# Fitting an antibody to an ASCH domain

How does a protein grip a surface where charges, amides and exposed backbone lie among hydrophobic side chains? Polar groups must give up water to meet a partner, while nonpolar groups need a close fit. An antibody Fv faces that problem here on an ASCH domain-containing protein from Fibrobacteraceae.

The target: MKTLTLSLKKQWFDKIKSGEKKEEYRENSEYWQRRLYRSMDANDAEFKNFDRLVFTLGYPNAGDKERRLVFKNPRIRIGTGRPEWGAEPGKQYFVITWED

The starting Fv: VH: DVQLQESGPSLVKPSQTLSLTCSVTGDSITSNDWSWIRKFPGNRLEYMGYVSYGGTTGYNPSLKSRISITRDTSKNQYYLDLNSVTTEDTATYYCANGNFDYWGQGTLVTVSA VL: DIVLTQSPATLSVTPGNSVSLSCRASQSVSNYFHWYQQKSHESPRLLIKYARARASGIPSRFSGSGSGTDFTLSINSVETEDFGMYFCQQFLKMPATFGGGTKLEIK

The predicted pose of the binder on its target:
Amino acid sequence: MKTLTLSLKKQWFDKIKSGEKKEEYRENSEYWQRRLYRSMDANDAEFKNFDRLVFTLGYPNAGDKERRLVFKNPRIRIGTGRPEWGAEPGKQYFVITWED
Amino acid sequence: DVQLQESGPSLVKPSQTLSLTCSVTGDSITSNDWSWIRKFPGNRLEYMGYVSYGGTTGYNPSLKSRISITRDTSKNQYYLDLNSVTTEDTATYYCANGNFDYWGQGTLVTVSA
Amino acid sequence: DIVLTQSPATLSVTPGNSVSLSCRASQSVSNYFHWYQQKSHESPRLLIKYARARASGIPSRFSGSGSGTDFTLSINSVETEDFGMYFCQQFLKMPATFGGGTKLEIK
């Protein structure tokens, strides 16, 4: 089982928890490329295979389930995001979506 | 496996509206962002704008009063309308997806009286 | 708009030799930067995405380097099918912009 864990600020954590926000965004930076791609080689067209996505509110203590949201089968694409969910208009991101 | 194909008139008169269609196969239009780009005589490329996977748009400020990009998800097509064209709008028009992995073959549109 | 300046405008090379093409941005574009090849009467072909990653199906003789404002496309041992136009593109800030191109031609 391979898990992607992402920390969030409260406003975005709450919107994901309520079901309002259905995507999460990360900069297409070298840091996120290393986190999300299988390889940093010039031929690295493939993302890592994650089975589970965990959002945390800050850095919670072990066992604090109130500060965690768990989802299945995250998908990653490159594209624009929604400004009401924190994306700059027209900017490309790693766009992360998930299943319940 | 994604393919894009431009269609529309090759000749448009000045002051008219240039209208083009991009037909997308191999993917759902709601799964990506989609763009229009044009190439002028002399090899200058200009990004025109996009329609996002959710239907929102963004336009090059140089065109924003004249450009409209729309889509029809049932036909898996998106469209370019460029109003009030002049001879300076003569170009090869391309459709492309949002991360520019896939481009159409391009269609030359000449604006001439 | 972010201006991309490509140099040289024309590069003449004997097949088998190696070349480097330059693109400079007027402000940092991070790695939101692509390289394209375009042959006459064809659509642009994506070569290098995000400054350094080869696009699918692109031969290993093509490589990209740089970040921020200075970018380089390298072609090791140029082959006859490599002649044509090469464009750089930034897409960090709307509108995306393209360089003026470098023509790679046979010497």
């Amino acid at each position: 089982m391979k898990t992607l864990t992402l920390s969030l600020k409260k406003q975005w954590f709450d919107k994901i928890k309520s079901g309002e926000k259905k995507e999460e965004y990360r900069e297409n930076s070298e840091y996120w490329q290393r986190r999300l791609y299988r390889s940093m080689d010039a031929n690295d067209a493939e993302f890592k295979n994650f089975d589970r996505l965990v959002f945390t509110l800050g850095y919670p203590n072990a066992g604090d389930k109130e500060r965690r949201l768990v989802f299945k089968n995250p998908r990653i694409r490159i594209g624009t995001g929604r400004p009401e969910w924190g994306a700059e208009p027209g900017k490309q991101y790693f766009v992360i979506t998930w299943e319940d | 496996d994604v393919q894009l194909q431009e269609s529309g008139p090759s000749l448009v008169k000045p002051s008219q509206t240039l209208s083009l269609t991009c037909s997308v196969t191999g993917d759902s239009i709601t799964s990506n962002d989609w763009s229009w780009i044009r190439k002028f005589p002399g090899n200058r490329l200009e990004y025109m704008g996009y329609v996002s996977y959710g239907g929102t748009t963004g336009y090059n400020p140089s065109l924003k009063s004249r450009i409209s990009i729309t889509r029809d998800t049932s036909k898996n097509q998106y469209y370019l309308d460029l109003n009030s064209v002049t001879t300076e709008d003569t170009a090869t028009y391309y459709c492309a997806n949002g991360n520019f992995d896939y481009w159409g073959q391009g269609t030359l549109v000449t604006v001439s009286a | 708009d972010i201006v991309l300046t490509q140099s040289p405008a024309t590069l003449s090379v004997t097949p088998g030799n190696s070349v480097s093409l330059s693109c400079r941005a007027s402000q940092s574009v991070s790695n939101y930067f692509h390289w394209y090849q375009q042959k006459s009467h064809e659509s642009p072909r994506l070569l290098i995405k995000y400054a350094r990653a080869r696009a699918s199906g692109i031969p290993s003789r093509f490589s990209g380097s740089g970040s921020g404002t200075d970018f380089t496309l390298s072609i090791n041992s140029v082959e006859t099918e490599d002649f044509g136009m090469y464009f750089c593109q930034q897409f960090l800030k709307m509108p995306a912009t393209f360089g003026g191109g470098t023509k790679l031609e046979i010497k």

All structures and binding changes here come from computed predictions, not measurements. H: and L: mark the antibody's heavy and light chains, each numbered sequentially, and unprefixed residues belong to the target. Each step modifies the template, the best design so far.

## H:Asp33→Asn

If we introduce H:Asp33→Asn in CDR-H1, should we expect improvement? No, expect a decline. The aspartate rests against Thr80, hydrogen bonding to its side chain and backbone. The asparagine variant cannot be placed reliably on the target, so we can only suspect that the carboxylate matters. The template stays.

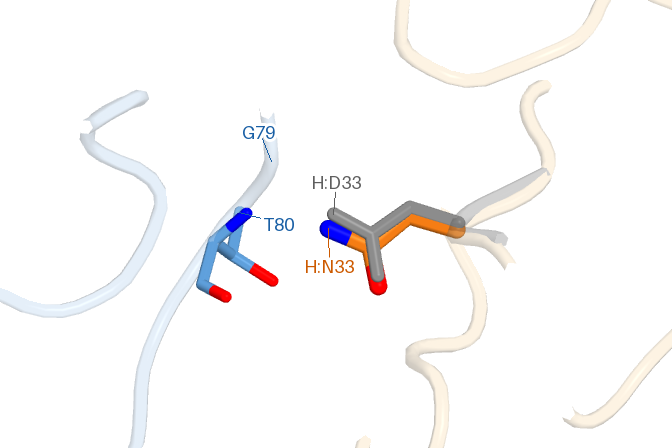
H:Asp33→Asn, laid onto the earlier pose near Gly79 and Thr80, with the old side chain gray, the new one orange and target residues blue. Here and below, any dashes link polar atoms that lie close in one sampled model; the description keeps to bonds found in a majority of the models.

## L:Pro95→Glu

Where does L:Pro95→Glu in CDR-L3 belong: stronger, weaker or unchanged? Stronger, by prediction. Neither residue holds a steady target contact, but the pose shifts: H:Tyr53 leaves Arg77 for Gly81 and Arg82, and H:Tyr50 releases Gly90. Removing proline's constraint may let the loop settle differently. This becomes the template.

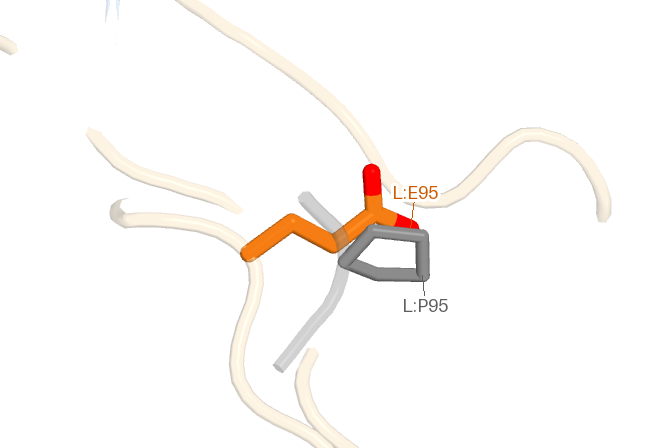
L:Pro95→Glu, with the old binder laid onto the new pose and no target residue close enough to draw.

## H:Asn99→Leu

Would you expect H:Asn99→Leu in CDR-H3 to loosen the hold? No, it is predicted to tighten it. Asparagine hydrogen bonds to the backbone of Ile78, whereas leucine packs against that residue. In this template, nonpolar contact seems the better bargain, and we carry leucine forward.

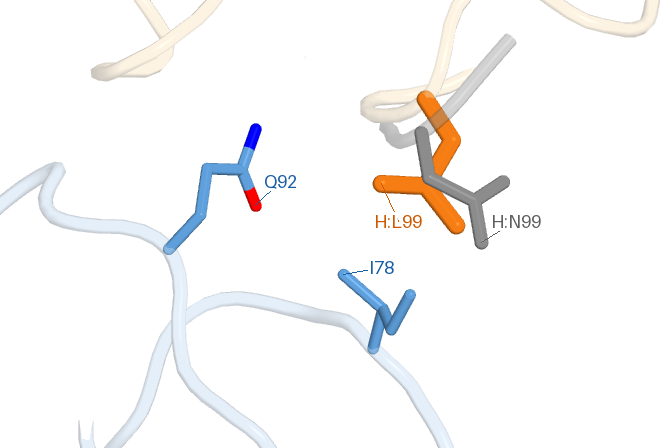
H:Asn99→Leu beside Ile78 and Gln92.

## L:Ser30→Gly

Up, down or flat: binding after L:Ser30→Gly in CDR-L1? Far down, in the prediction. Serine's hydrogen bond to the Asn28 backbone disappears and the pose shifts. L:Asn31 trades Asn28 for Gln33, while L:Tyr32 bonds to the Asn28 backbone but stops packing on Gln92. The rearranged loop apparently fits poorly, so serine stays.

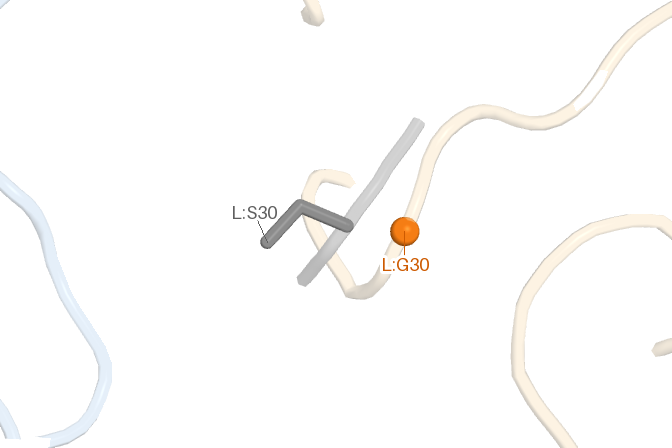
L:Ser30→Gly, with the old binder laid onto the new pose and no target residue near enough to show.

## H:Gly98→Asn/L:Tyr32→Phe

Should H:Gly98→Asn/L:Tyr32→Phe count as a gain of binding? No, it is a predicted loss. In CDR-H3, asparagine keeps glycine's backbone bond to Gln92 and adds hydrogen bonds to Gln92 and the Ile78 backbone. In CDR-L1, phenylalanine adds Ile78 to tyrosine's contacts with Asn28 and Gln92. These gains do not explain the decline, and we cannot blame either substitution alone. Neither is kept.

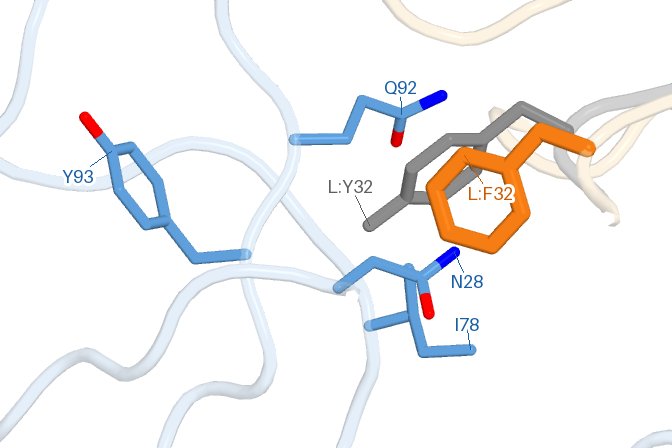
L:Tyr32→Phe among Asn28, Ile78, Gln92 and Tyr93.

## L:Ser30→Gly/L:Tyr32→Phe

Does L:Ser30→Gly/L:Tyr32→Phe make a better or a worse binder? A better one, as modelled, and our new template. Serine's bond is lost again, but phenylalanine now reaches Ile78, Tyr93 and Phe94 as well as Asn28 and Gln92. Nearby, L:Asn31 engages Tyr37.

Since glycine alone fares badly on the same template, removing tyrosine's hydroxyl makes the difference in this background. Glycine may in turn give the ring freedom to settle into a hydrophobic patch.

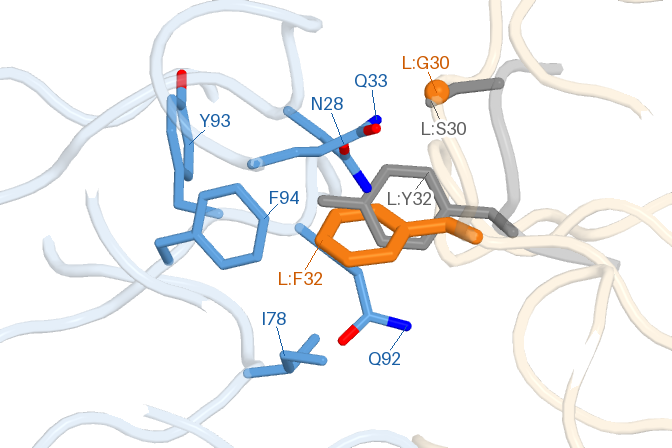
L:Ser30→Gly/L:Tyr32→Phe with Asn28, Gln33, Ile78, Gln92, Tyr93 and Phe94.

## H:Leu99→Gly/L:Leu92→Phe

If we make H:Leu99→Gly/L:Leu92→Phe, should the binder improve? No, a decline is expected. Glycine gives up the packing on Ile78. In CDR-L3, phenylalanine preserves leucine's contact with Lys91 and backbone bond to Gln92, but neighbouring L:Lys93 loses both Glu88 and Lys91. Either substitution could be responsible, and the template keeps both leucines.

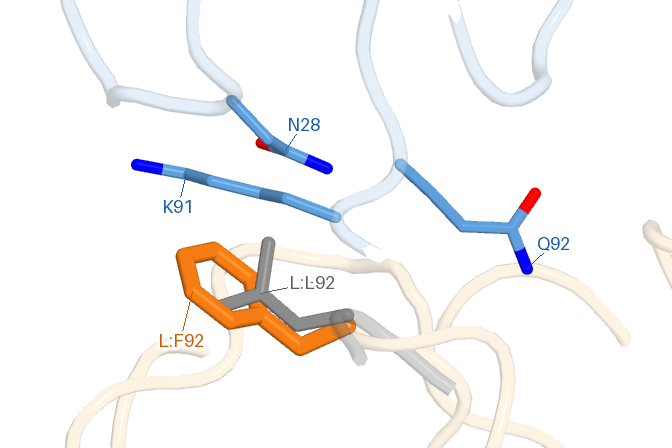
L:Leu92→Phe near Asn28, Lys91 and Gln92.

## H:Tyr53→Gly

Which bin takes H:Tyr53→Gly in CDR-H2: stronger, weaker or no change? No predicted change. Tyrosine hydrogen bonds to Glu23 and lies against it and Arg82, and glycine does none of this. New light-chain bonds to Asn28 and Gln33 may compensate, or the ring may contribute little. The template is unchanged.

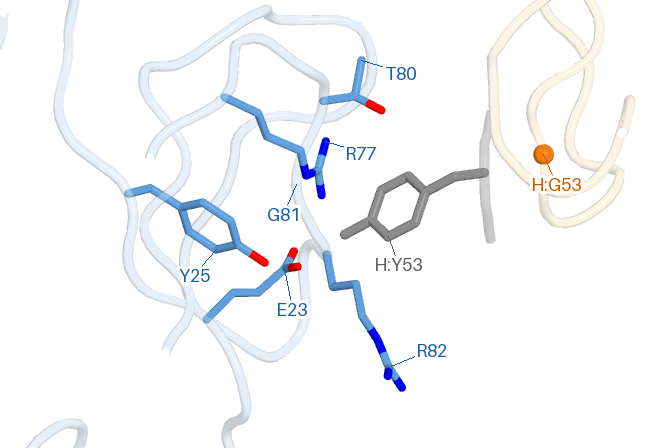
H:Tyr53→Gly facing Glu23, Tyr25, Arg77, Thr80, Gly81 and Arg82.

## L:Phe32→Tyr/L:Glu95→Asp

Would L:Phe32→Tyr/L:Glu95→Asp loosen the hold? Yes, the model says it would. With its hydroxyl back, the ring loses Ile78, Tyr93 and Phe94, and L:Asn31 loses bonds to Asn28 and Tyr37. Neither acid at L:95 has a lasting target contact. That points toward the tyrosine, although aspartate is not tested alone. We keep the template.

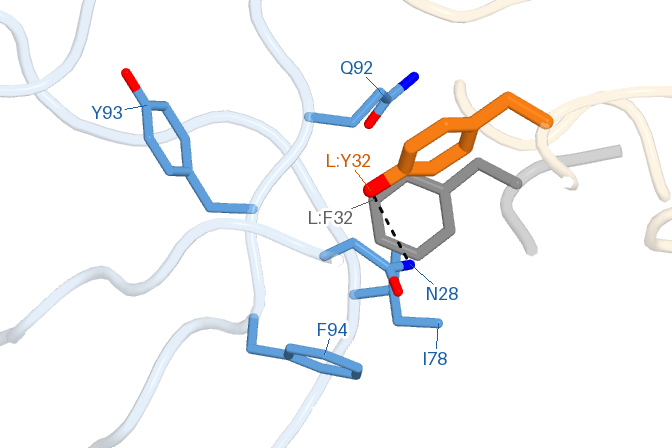
L:Phe32→Tyr beside Asn28, Ile78, Gln92, Tyr93 and Phe94.

## L:Lys93→Ile

Does binding go up, down or stay flat after L:Lys93→Ile in CDR-L3? Flat, as computed. Isoleucine gives up the salt bridge to Glu88 but still lies against Lys91. The charge pair thus looks dispensable, perhaps because water competes for it. With nothing gained, lysine stays.

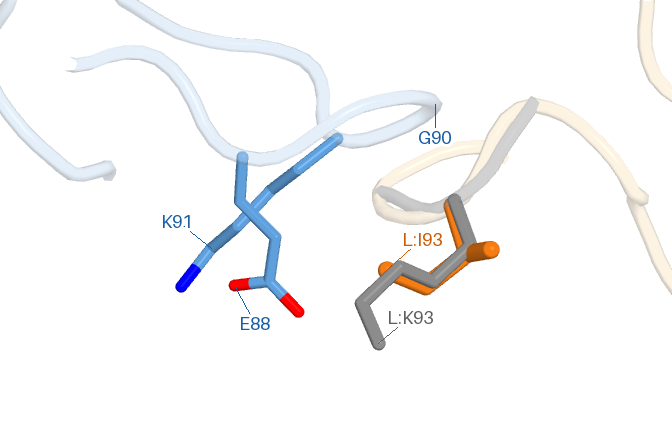
L:Lys93→Ile near Glu88, Gly90 and Lys91.

## L:Leu92→Ile

Is L:Leu92→Ile a gain-of-binding variant? No, it is predicted to be neutral. This position and L:Lys93 both stop packing on Lys91, but the backbone hydrogen bond to Gln92 survives. The main chain may matter more here than the side chain's branching. Leucine remains.

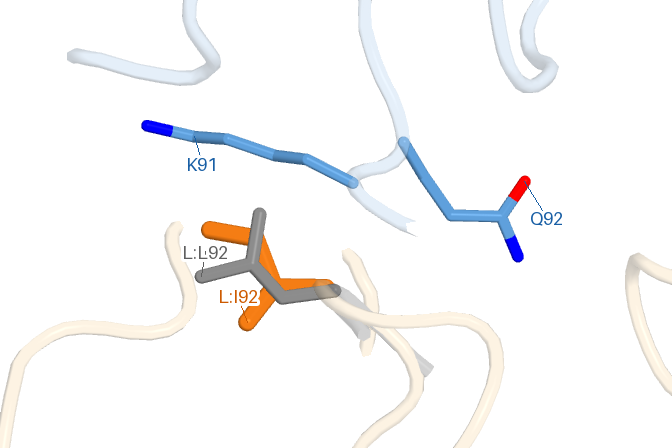
L:Leu92→Ile next to Lys91 and Gln92.

## H:Asp33→Gly

Would you judge the binder better or worse with H:Asp33→Gly? Worse, by prediction. Glycine forfeits all of aspartate's hydrogen bonding and packing at Thr80. Together with the asparagine result, this suggests that a carboxylate, a strong hydrogen-bond acceptor, suits the threonine and its backbone. We retain aspartate.

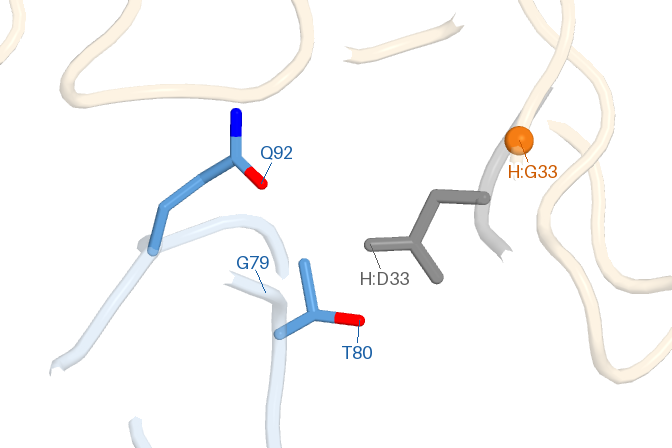
H:Asp33→Gly with Gly79, Thr80 and Gln92.

## L:Lys93→Asn

Should we expect improvement from L:Lys93→Asn? No, expect weaker binding. Asparagine loses the Glu88 salt bridge and only grazes Gly90, Lys91 and Gln92, while L:Phe91, L:Leu92 and L:Met94 each lose a contact. Isoleucine manages without the charge, so the likelier cost is lost nonpolar contact with Lys91 and a disturbed loop. The template stands.

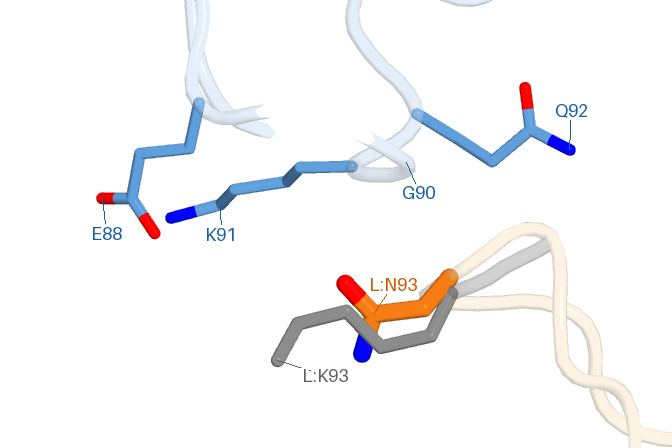
L:Lys93→Asn beside Glu88, Gly90, Lys91 and Gln92.

## L:Phe91→Ser

How would you sort L:Phe91→Ser in CDR-L3: stronger, weaker or unchanged? Much weaker, the model predicts. Phenylalanine bonds to Gln92 through its backbone, which serine could also do, yet the variant finds no dependable pose. The ring may support the loop's shape, something its target contact does not reveal. Phenylalanine stays.

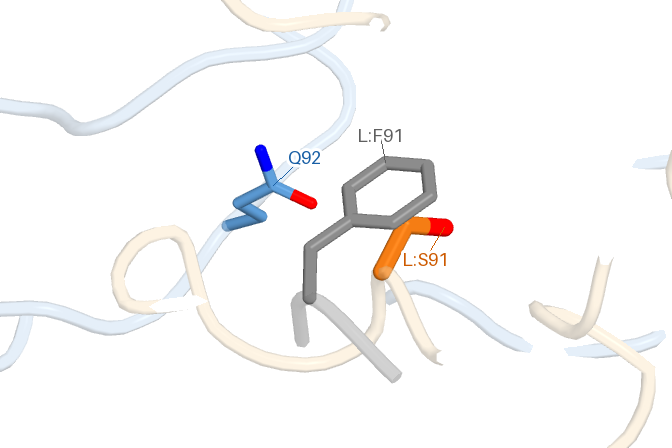
L:Phe91→Ser near Gln92.

## L:Tyr50→Arg

Do you expect L:Tyr50→Arg in CDR-L2 to loosen the grip? Yes, the modelled grip loosens. Tyrosine sits against Ala45 and Ile78, whereas arginine merely brushes them and Tyr37. A flexible, charged chain is probably a poor cover for this nonpolar surface, and we keep the ring.

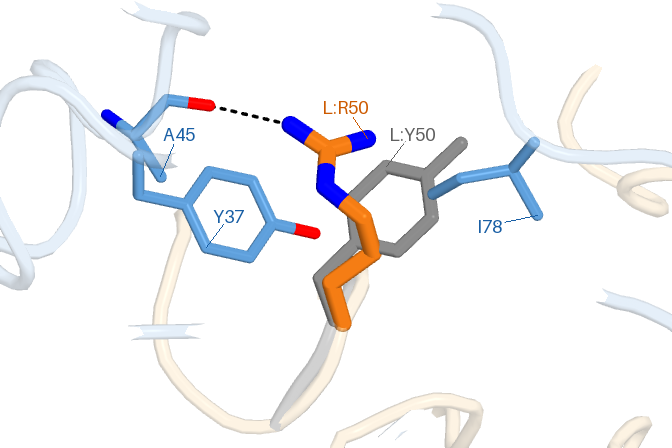
L:Tyr50→Arg facing Tyr37, Ala45 and Ile78.

## H:Tyr50→Gln/H:Ser52→Pro

Up, down or flat for H:Tyr50→Gln/H:Ser52→Pro in CDR-H2? Flat, in the prediction. In this template, tyrosine again touches Gly90 and bonds to its backbone, while serine skims Thr80. Neither replacement holds a contact, and H:Asp33 and H:Tyr53 lose some of theirs. L:Asn31 gains a backbone bond to Asn28, but the contacts do not fully explain the tolerance. The pair is not adopted.

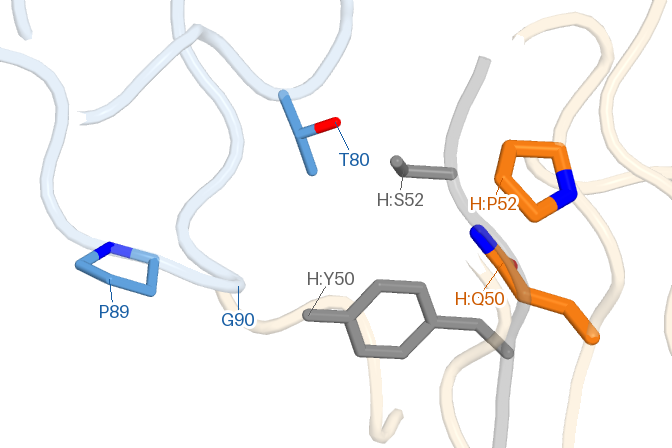
H:Tyr50→Gln/H:Ser52→Pro near Thr80, Pro89 and Gly90.

## H:Leu99→Asn

Should the reversal H:Leu99→Asn be considered a gain of binding? Yes, a predicted gain, and it becomes the template. Leucine's packing on Ile78 gives way to glancing contact with Ile78 and Gln92, which does not explain the improvement. Since leucine was adopted, L:Phe32 has reached Ile78 and perhaps made it redundant. The preference here evidently depends on the surroundings.

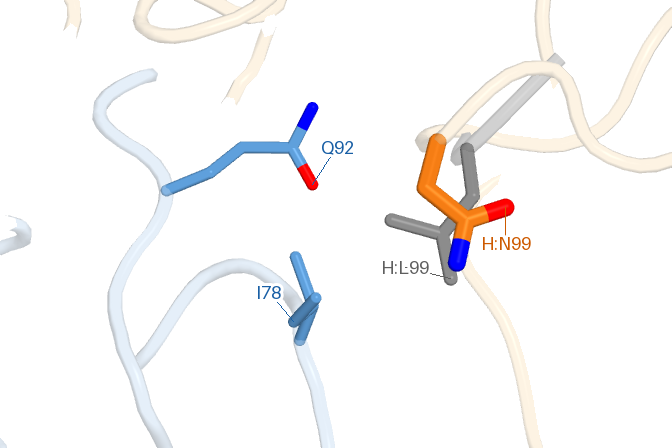
H:Leu99→Asn beside Ile78 and Gln92.

## H:Tyr53→Glu

Does H:Tyr53→Glu give a better binder or a worse one? A worse one, as computed. Glutamate forms salt bridges with Arg77 and Arg82, but replaces tyrosine's hydrogen bond to Glu23 with a close approach of like charges. Because glycine was tolerated, repulsion is a likelier cause than the missing ring. Tyrosine stays.

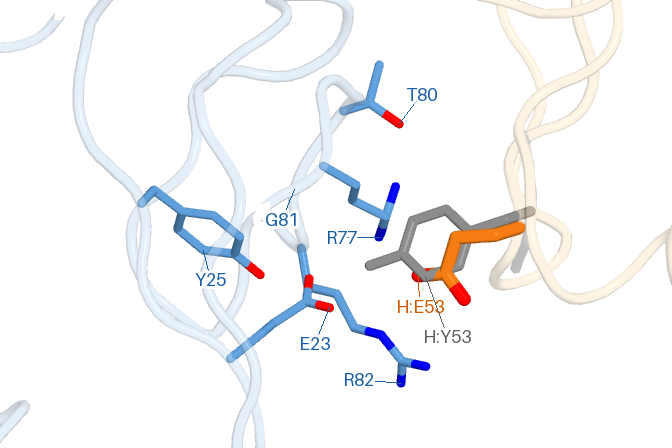
H:Tyr53→Glu among Glu23, Tyr25, Arg77, Thr80, Gly81 and Arg82.

## What the target asks of a binder

The best design carries L:Ser30→Gly/L:Tyr32→Phe/L:Pro95→Glu, with H:Asn99 restored. Its interface is modelled with confidence, and its predicted binding is far better than at the start.

Its sequence: VH: DVQLQESGPSLVKPSQTLSLTCSVTGDSITSNDWSWIRKFPGNRLEYMGYVSYGGTTGYNPSLKSRISITRDTSKNQYYLDLNSVTTEDTATYYCANGNFDYWGQGTLVTVSA VL: DIVLTQSPATLSVTPGNSVSLSCRASQSVGNFFHWYQQKSHESPRLLIKYARARASGIPSRFSGSGSGTDFTLSINSVETEDFGMYFCQQFLKMEATFGGGTKLEIK

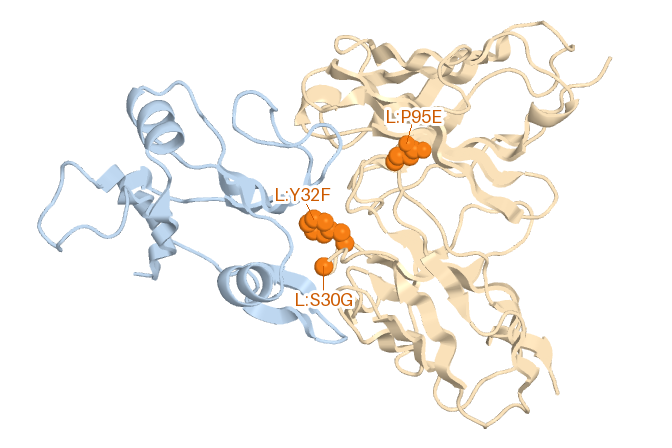
The final complex, with the target pale blue, the binder pale orange and side chains that differ from the start as orange spheres.

The predictions favor hydrophobic cover for Ile78 and its neighbours: phenylalanine at L:32, paired with glycine at L:30, reaching Tyr93 and Phe94, and tyrosine at L:50 against Ala45. Around this patch, they favor aspartate at H:33 for Thr80, an aromatic ring at L:91, and a side chain at L:93 with enough hydrocarbon to lie along Lys91. The backbones of H:Gly98, L:Phe91 and L:Leu92 hold Gln92, while L:Asn31 bonds to Asn28 and Tyr37. Glutamate at L:95 appears to help indirectly, and H:99 does better as asparagine once the light chain is remodelled.

The same predictions argue against glycine at L:30 while L:32 is tyrosine, arginine at L:50, small polar residues at L:91 or L:93, and an acid at H:53 facing Glu23. They favor a close nonpolar fit and well-placed hydrogen bonds over simply adding salt bridges.